A tryptophan in a loop, with a phenylalanine and a lysine in other loops, marked this site on a STAS/SEC14 domain-containing protein. All structures and binding effects were computed, and none was measured.

Target sequence: MKISTTQKRLEELSEIKYEVHIGKSSEVNYLEIMVLKFMGVYGFGSTGNSDAIFMRAIGEAVLEAWEPGALIIDLSELSYEWGDQLEYVFGMGSYKYRDMPFPIALIVGDKSEEAIRTLLVGIKSTKGLNEIGWVFKEISDAWNYIETKLKEYDSQKLL

Starting design, an 82-residue minibinder: GSNFSVYEVMPDFLKALRKILAKEDMSDEDAYLAFDILGERGEEIAEEAKEEGDSEEEAREKLDDYLESDEAEDIIEEVKNR

A model of the two together, with the target as the first chain:
């Protein structure tokens, strides 16, 4: 039997860099909140598909590794202009946390906010970024949203 | 090097394209399809301009001209009539 393999590395998919930061929830002190930050350039249109695959794979891996009670995806230093596969990234953790609440917030930056807005609400929509509910421009607002959601779920005994 | 980066000229082009498509009588789904097609064509135009040694200003003019072109209009009309 002849076996042929080729070595692969996840970093072949994308030049995007990531950082993981974890803090304790002040409202639900037995839970942690993960901030997963992506930095760099998301490729235009279908060129960004491998970036989305990378970002989703990293996301699933870090969620498995640290198992936070909530997630903030920080795109404030990501350049993103278009490509519908970025929405696939926002589905990270959906299977792992399928039987419990898992609040997610998104942070956008100046080089991504309009493109992300139209990705989420449509090109023809006049709905502003601030009307999306889980999307923010500042970490403090995203964190407060997450704390509010965690407190709500804890009071309902869903955690 | 080039006189410009494609990533520096494309945001304004895509903003203008979104504005055009927002006014079209088409579904959000069709608008995004047209946006994707015209966006890829715009990227090709910008890359060609870069390879030809165009200035940033010349590349932006070519992109603006494309949005007014018969080819862009034909693509939009074809998507609308699918």
């Amino acid at each position: 039997m002849k076996i042929s393999t080729t070595q692969k590395r996840l970093e072949e998919l994308s030049e995007i860099k990531y950082e993981v930061h974890i803090g304790k929830s002040s409202e639900v002190n037995y839970l942690e909140i993960m901030v997963l930050k992506f930095m760099g350039v998301y490729g235009f249109g279908s060129t960004g598909n491998s970036d989305a695959i990378f970002m989703r794979a990293i996301g699933e891996a870090v969620l498995e590794a640290w198992e936070p009670g909530a997630l903030i995806i920080d795109l404030s230093e990501l350049s993103y202009e278009w490509g519908d596969q970025l929405e696939y990234v926002f589905g990270m953790g959906s299977y792992k946390y399928r039987d419990m609440p898992f609040p997610i917030a998104l942070i956008v930056g100046d080089k991504s906010e309009e493109a992300i807005r139209t990705l989420l609400v449509g090109i023809k929509s006049t709905k502003g970024l601030n009307e999306i509910g889980w999307v923010f421009k500042e970490i403090s607002d995203a964190w407060n949203y997450i704390e509010t959601k965690l407190k709500e779920y804890d009071s309902q005994k869903l955690l | 090097g080039s006189n410009f980066s494609v990533y520096e000229v494309m945001p304004d082009f895509l903003k203008a394209l979104r504005k055009i498509l927002a006014k079209e009588d088409m579904s959000d789904e069709d608008a995004y399809l047209a946006f994707d097609i015209l966006g890829e064509r715009g990227e090709e135009i910008a890359e060609e301009a870069k390879e030809e040694g165009d200035s940033e200003e010349e590349a932006r003019e070519k992109l603006d001209d494309y949005l007014e072109s018969d080819e862009a209009e034909d693509i939009i009309e074809e998507v609308k009539n699918r």

The starting design was the first baseline. Its helix 1 lay against target Val41, Phe44, Glu81, Trp82, Ala115 and Thr118, and its helix 2 chiefly against target Phe44, Trp82 and Ile123. The turn between them met target Lys124.

The Y7F, E24K, D28F mutant was a drop, predicted to bind far worse. Binder Tyr7 had packed on target Val41 and Phe44, while binder Glu24 and Asp28 had touched target Lys124. No reliable pose emerged, but losing two acids and adding a positive charge near that lysine was a plausible cause.

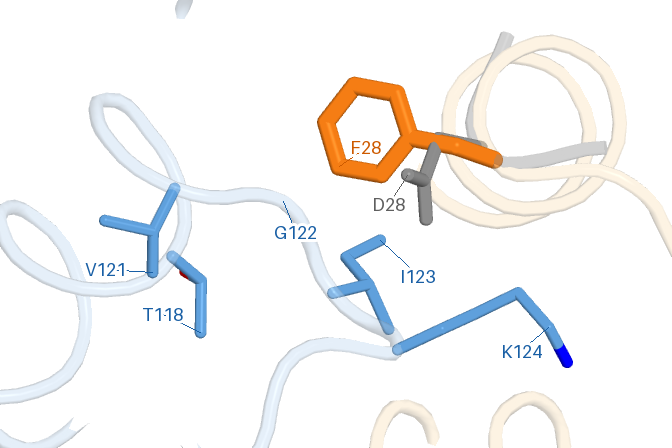
D28F laid onto the baseline pose near target Ile123 and Lys124, with the old side chain gray, the new one orange and target residues blue. In every panel, a dashed line is a polar contact in that particular model; some don't hold up in repeat predictions, and the text doesn't count them.

Per the model, binding after L21E, A22P and E40F moved sharply downward, and the placement became uncertain. Binder Ala22 had hydrogen-bonded through its backbone to target Lys124, and proline may have distorted that end of helix 1. Binder Leu21 and Glu40 had only grazed the target.

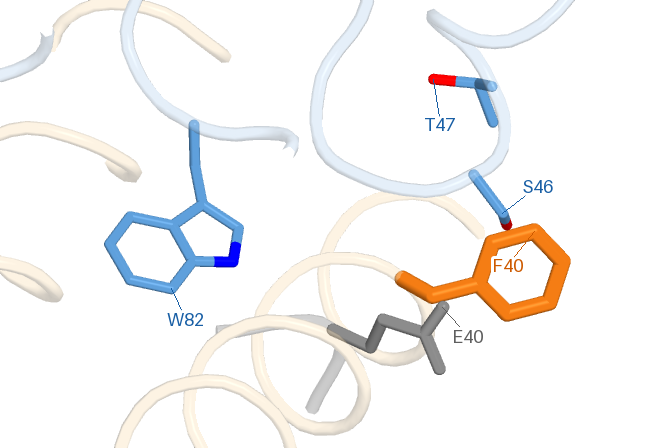
E40F beside target Ser46, Thr47 and Trp82.

Relative to the baseline, A22E, F35I and E43S did not appreciably alter the predicted association. Binder Glu22 kept the backbone bond to target Lys124, and Ile35 still packed on target Trp82 and Ile123, as a branched hydrophobic side chain could. Binder Ser43 nearly lost target Phe44, but binder Val6 picked it up, perhaps in compensation.

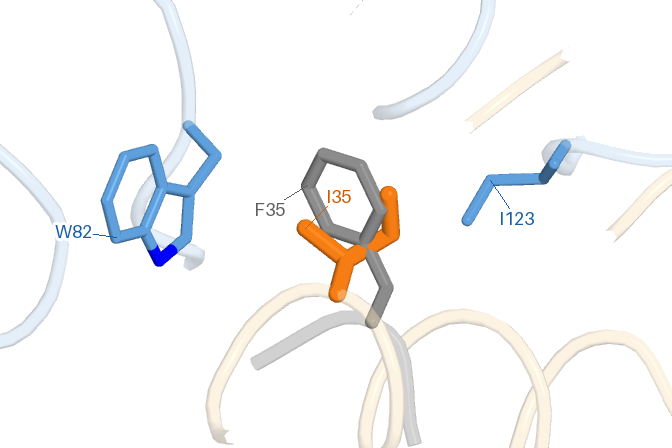
F35I beside target Trp82 and Ile123.

Predicted affinity after R18Q, M26W and F35E stood far below that of the baseline. Binder Arg18 had hydrogen-bonded to target Thr118 and the backbone of target Glu81, and packed on target Ala115. The complex was unresolved, but glutamine offered less reach and no charge, and Glu35 put an acid where a ring had covered hydrophobic surface.

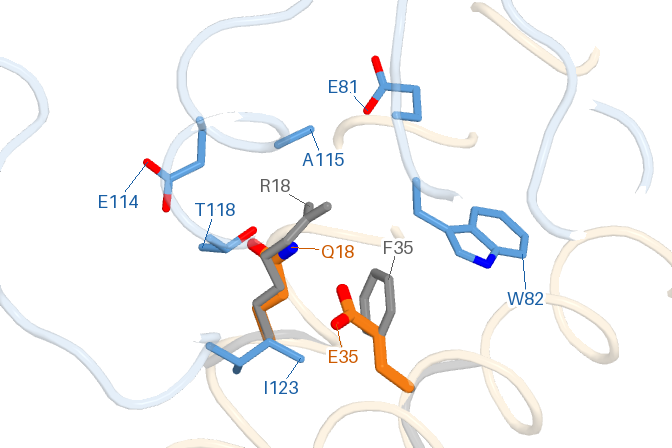
R18Q and F35E laid onto the baseline pose near target Glu81, Trp82, Thr118 and Ile123.

In the model, A22H with A31V likely disfavored complex formation, and strongly. Both binder alanines had touched target Lys124. With no dependable pose, crowding by Val31 in helix 2 was only a guess, and position 22 had already accepted a larger residue.

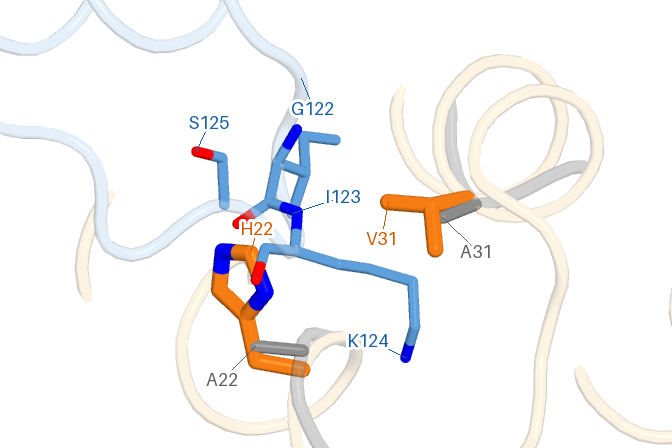
A22H and A31V laid onto the baseline pose near target Ile123 and Lys124.

The modeled complex suggested that R18Q, L21F and F35M greatly loosened binding. The binder found no settled position. Its Arg18 and Phe35 had again been replaced together, so the loss of the arginine's hydrogen bonds could not be separated from that of the ring's packing, or from the added bulk of Phe21.

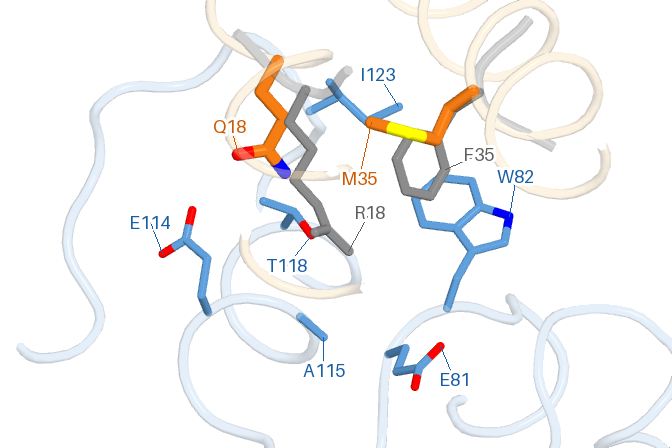
R18Q and F35M near target Glu81, Trp82, Thr118 and Ile123.

The L21F, A22S, A31E mutant was a drop, with much weaker predicted binding. All these binder positions had bordered target Lys124. An acid at 31 might have seemed suited to the lysine, but the binder could not be placed with confidence, perhaps because larger side chains did not fit there.

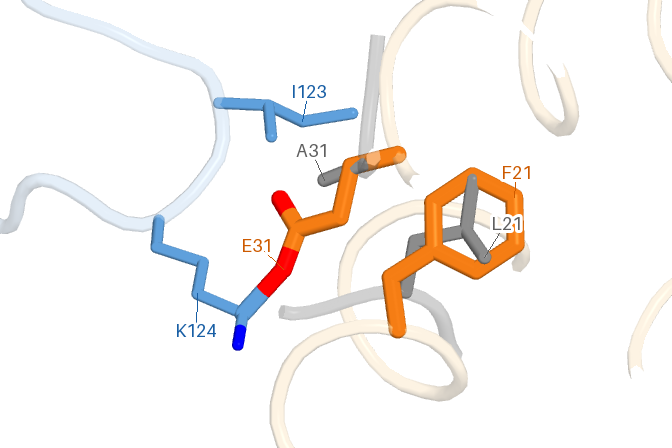
A31E and L21F beside target Ile123 and Lys124.

Per the model, binding after Y7N, P11E and Y32E moved downward. Binder Asn7 only brushed target Val41 and Phe44, where the tyrosine had packed. Binder Glu11 gained a salt bridge to target Lys111 but sat near the like charge of target Glu81. Binder Glu32 gave up the tyrosine's packing on target Ile123 and its hydrogen bonds to the target backbone at Gly83 and Asp84. The salt bridge apparently did not cover these costs.

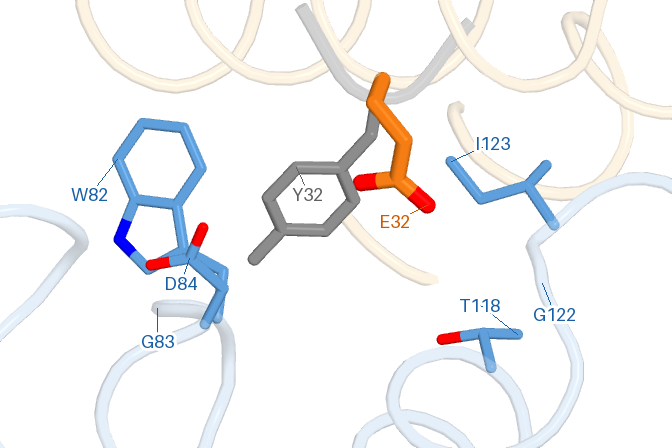
Y32E near target Trp82, Gly83, Asp84 and Ile123.

Relative to the baseline, Y7N, E40P and Y66F greatly weakened the predicted association, leaving no trustworthy pose. Binder Asn7 again replaced a packing ring with a short polar group, and Pro40 may have disrupted helix 2. Binder Tyr66, in helix 3, had made no steady contact.

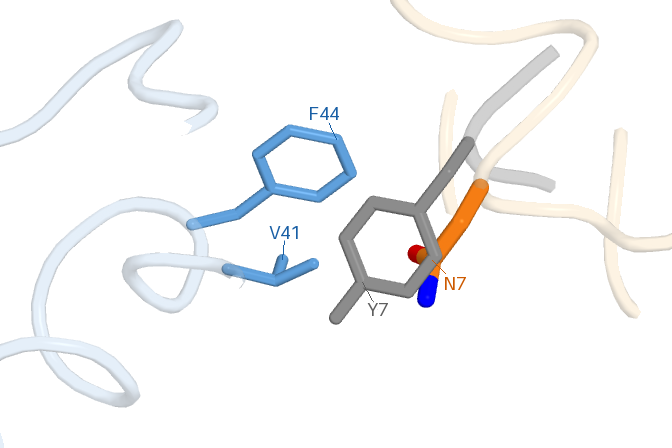
Y7N beside target Val41 and Phe44.

Computed affinity after L21H, A31N and E40D stood far below that of the baseline, with the binding mode undefined. Binder Leu21 and Ala31 had bordered target Lys124, and polar replacements may have packed poorly there. Binder Glu40's faint contact with target Ser46 and Trp82 explained little.

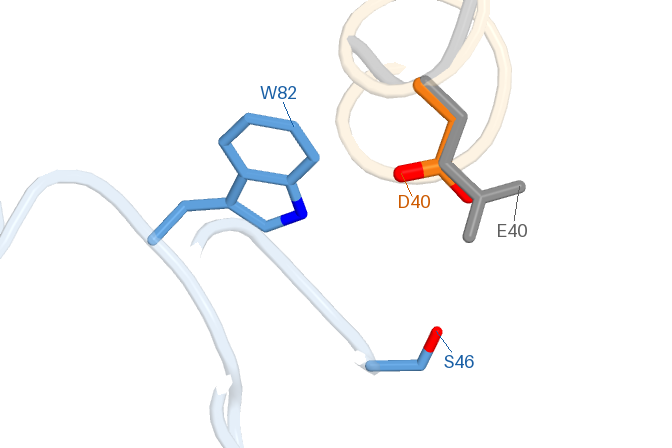
E40D laid onto the baseline pose near target Ser46 and Trp82.

By prediction, D28E with E43L likely favored complex formation, and this mutant became the baseline. Binder Asp28 had only packed on target Lys124. The longer Glu28 lay along target Gly122 to Lys124 and hydrogen-bonded to the backbone of target Ile123, Lys124 and Ser125. Binder Leu43, also in helix 2, kept the contact with target Phe44 and offered its ring a nonpolar partner. Either mutation could have helped.

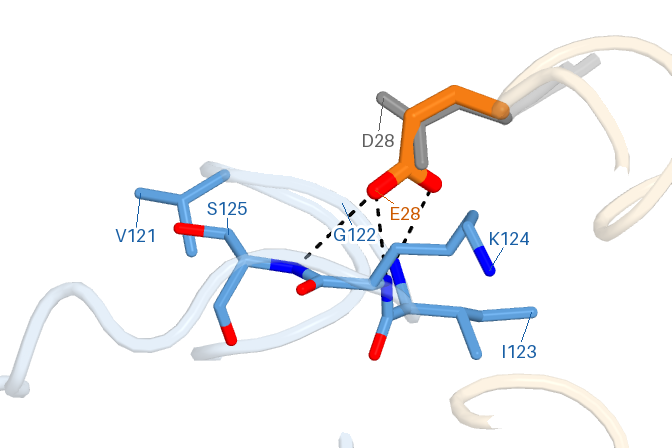
D28E beside the target loop from Val121 to Ser125.

The modeled complex suggested that E28D with Y32E left binding about unchanged, so the baseline stayed. Binder Asp28 lost the bonds to the target backbone, and Glu32 barely reached target Ile123. The contacts did not explain why this cost so little. Glu28 was evidently dispensable in this combination, which hinted that Leu43 had mattered.

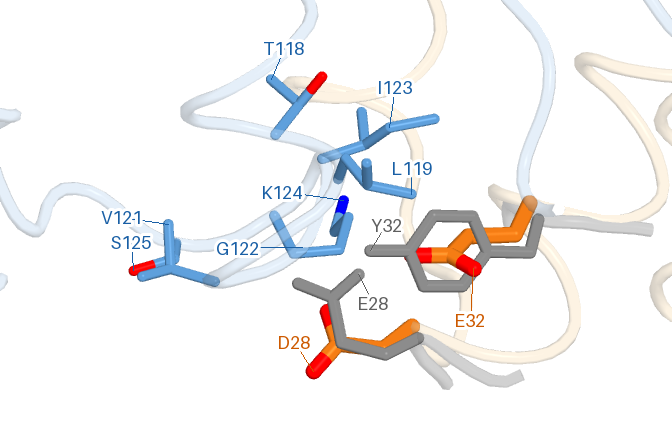
E28D and Y32E near target Gly122, Ile123 and Lys124.

The R18S, K23M, F35V mutant was a drop, expected to bind far worse. No convincing arrangement appeared. Binder Ser18 was probably too short to span target Glu81 and Thr118, and Val35 offered less surface to target Trp82 and Ile123. Binder Lys23 had been peripheral.

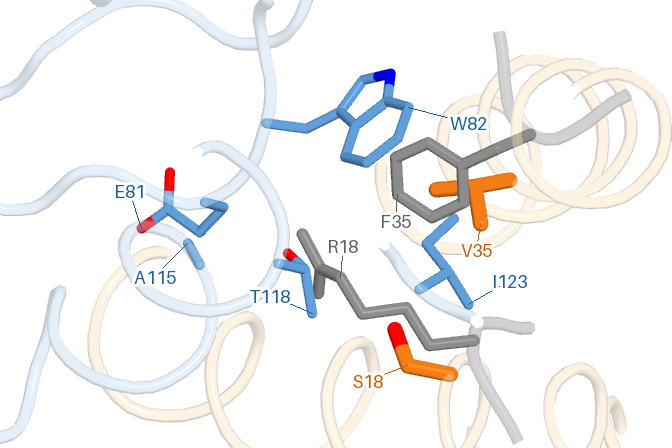
R18S and F35V near target Glu81, Trp82, Thr118 and Ile123.

Per the model, binding after G1S, Y7R and Y32E moved upward, and all were carried into the new baseline. Binder Arg7 kept the packing on target Val41 and Phe44, presumably through a long side chain that asparagine had lacked. Binder Ser1 made no steady contact, and Glu32 again only skimmed the target. The contacts gave no clear reason for the gain.

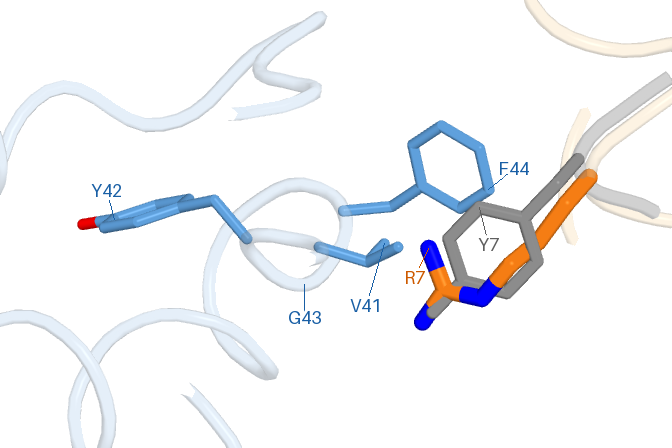
Y7R beside target Val41 and Phe44.

Relative to the baseline, A22G and F35Y greatly weakened the predicted association. Binder Gly22 kept its backbone bond, and Tyr35 still packed on target Trp82 and Ile123. However, binder Leu14 lost target Trp82, and binder Arg18 lost its hydrogen bond to target Thr118. The added hydroxyl may have displaced these neighbors, or glycine may have loosened helix 1.

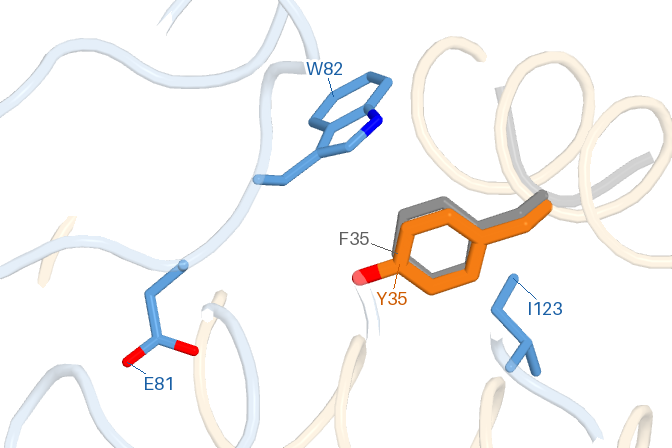
F35Y beside target Glu81, Trp82 and Ile123.

Predicted affinity after L14F, E24G and M26I stood above that of the baseline, which this mutant replaced. Binder Phe14 packed on target Phe44 and Glu81, where leucine had touched Phe44 and Trp82. In the binder's loop, Gly24 kept the backbone bond to target Lys124, and Ile26 added another, along with packing. Binder Arg18 gained a salt bridge to target Glu81, Glu32 reached target Trp82, and Phe35 reached target Phe44. Binder Arg7, Met10 and Pro11 lost some packing, so the interface seemed to have resettled, with no single mutation clearly responsible.

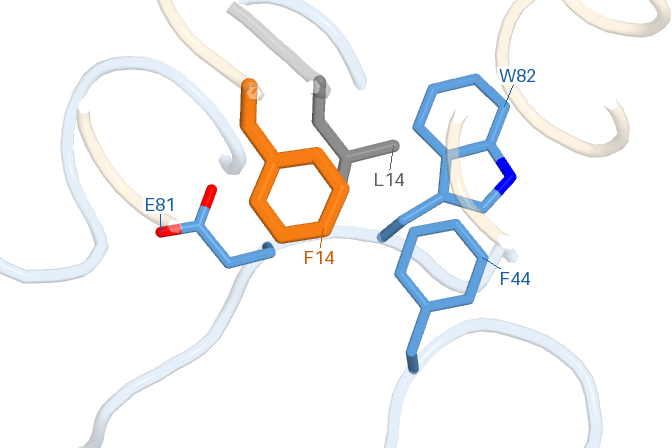
L14F beside target Phe44, Glu81 and Trp82.

In the model, F35Y, D36N and G39Y likely disfavored complex formation by a wide margin, and the pose was uncertain. Binder Phe35 had packed on target Phe44, Trp82 and Ile123, and binder Asp36 had hydrogen-bonded to that tryptophan. Tyr35 was again a suspect, as were the weaker acceptor Asn36 and the bulk of Tyr39 near target Phe44.

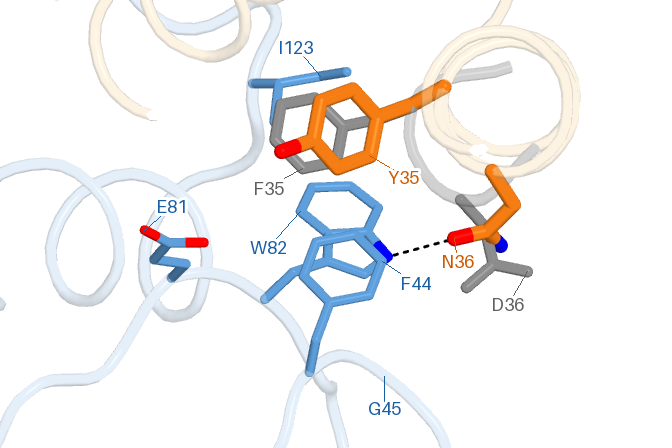
F35Y and D36N near target Phe44, Trp82 and Ile123.

The modeled complex suggested that R18E, G24A and E32D greatly loosened binding. No firm pose remained, but binder Glu18 would have turned the salt bridge with target Glu81 into a repulsion. Binder Ala24 may also have constrained the loop, and Asp32 may have fallen short of target Trp82.

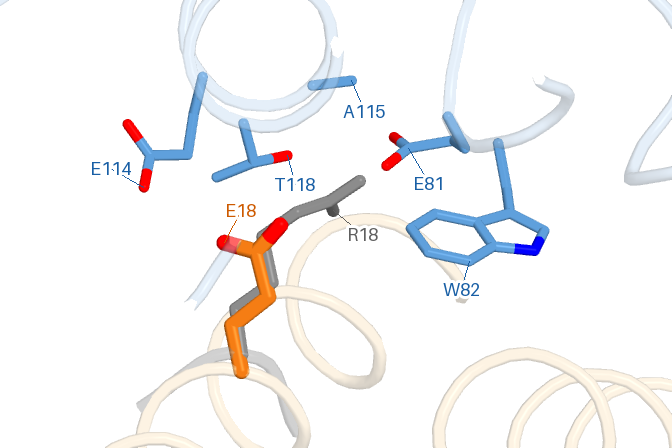
R18E laid onto the baseline pose near target Glu81, Ala115 and Thr118.

The best design carried G1S, Y7R, L14F, E24G, M26I, D28E, Y32E and E43L. It was predicted to bind far better than the start, with a confidently modeled interface.

Final sequence: SSNFSVREVMPDFFKALRKILAKGDISEEDAELAFDILGERGLEIAEEAKEEGDSEEEAREKLDDYLESDEAEDIIEEVKNR

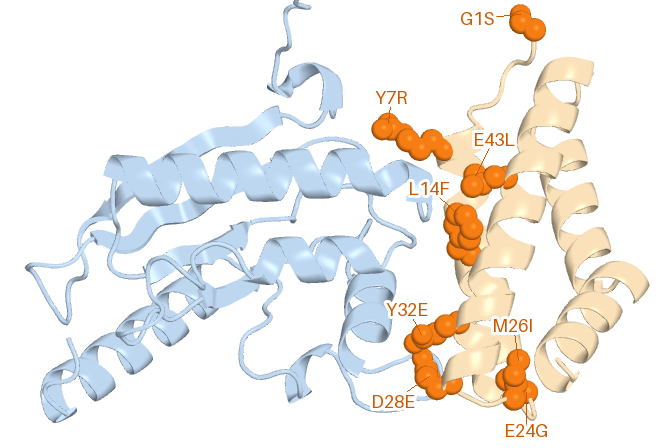
The final complex, with the target pale blue, the binder pale orange and the side chains that differ from the start as orange spheres.

The predictions favored a hydrophobic binder face against target Phe44, Trp82 and Ile123, supplied by Phe14, Phe35 and Leu43. Isoleucine was tolerated at 35 in one combination, whereas both tyrosine mutants fared badly. Beside this face, they favored binder Arg18 spanning target Glu81 and Thr118, and binder Asp36 hydrogen-bonding to target Trp82. Every mutant that replaced Arg18 did much worse, though each carried other mutations.

At target Lys124, the predictions favored backbone hydrogen bonds from binder positions 21, 22, 24 and 26, with an acid at 28 and a small alanine at 31. Position 7 appeared to need a side chain large enough to pack on target Val41, and position 32 did not need its ring. They argued against prolines at 22 or 40, replacing Leu21, enlarging Ala31, and placing acids near target Glu81.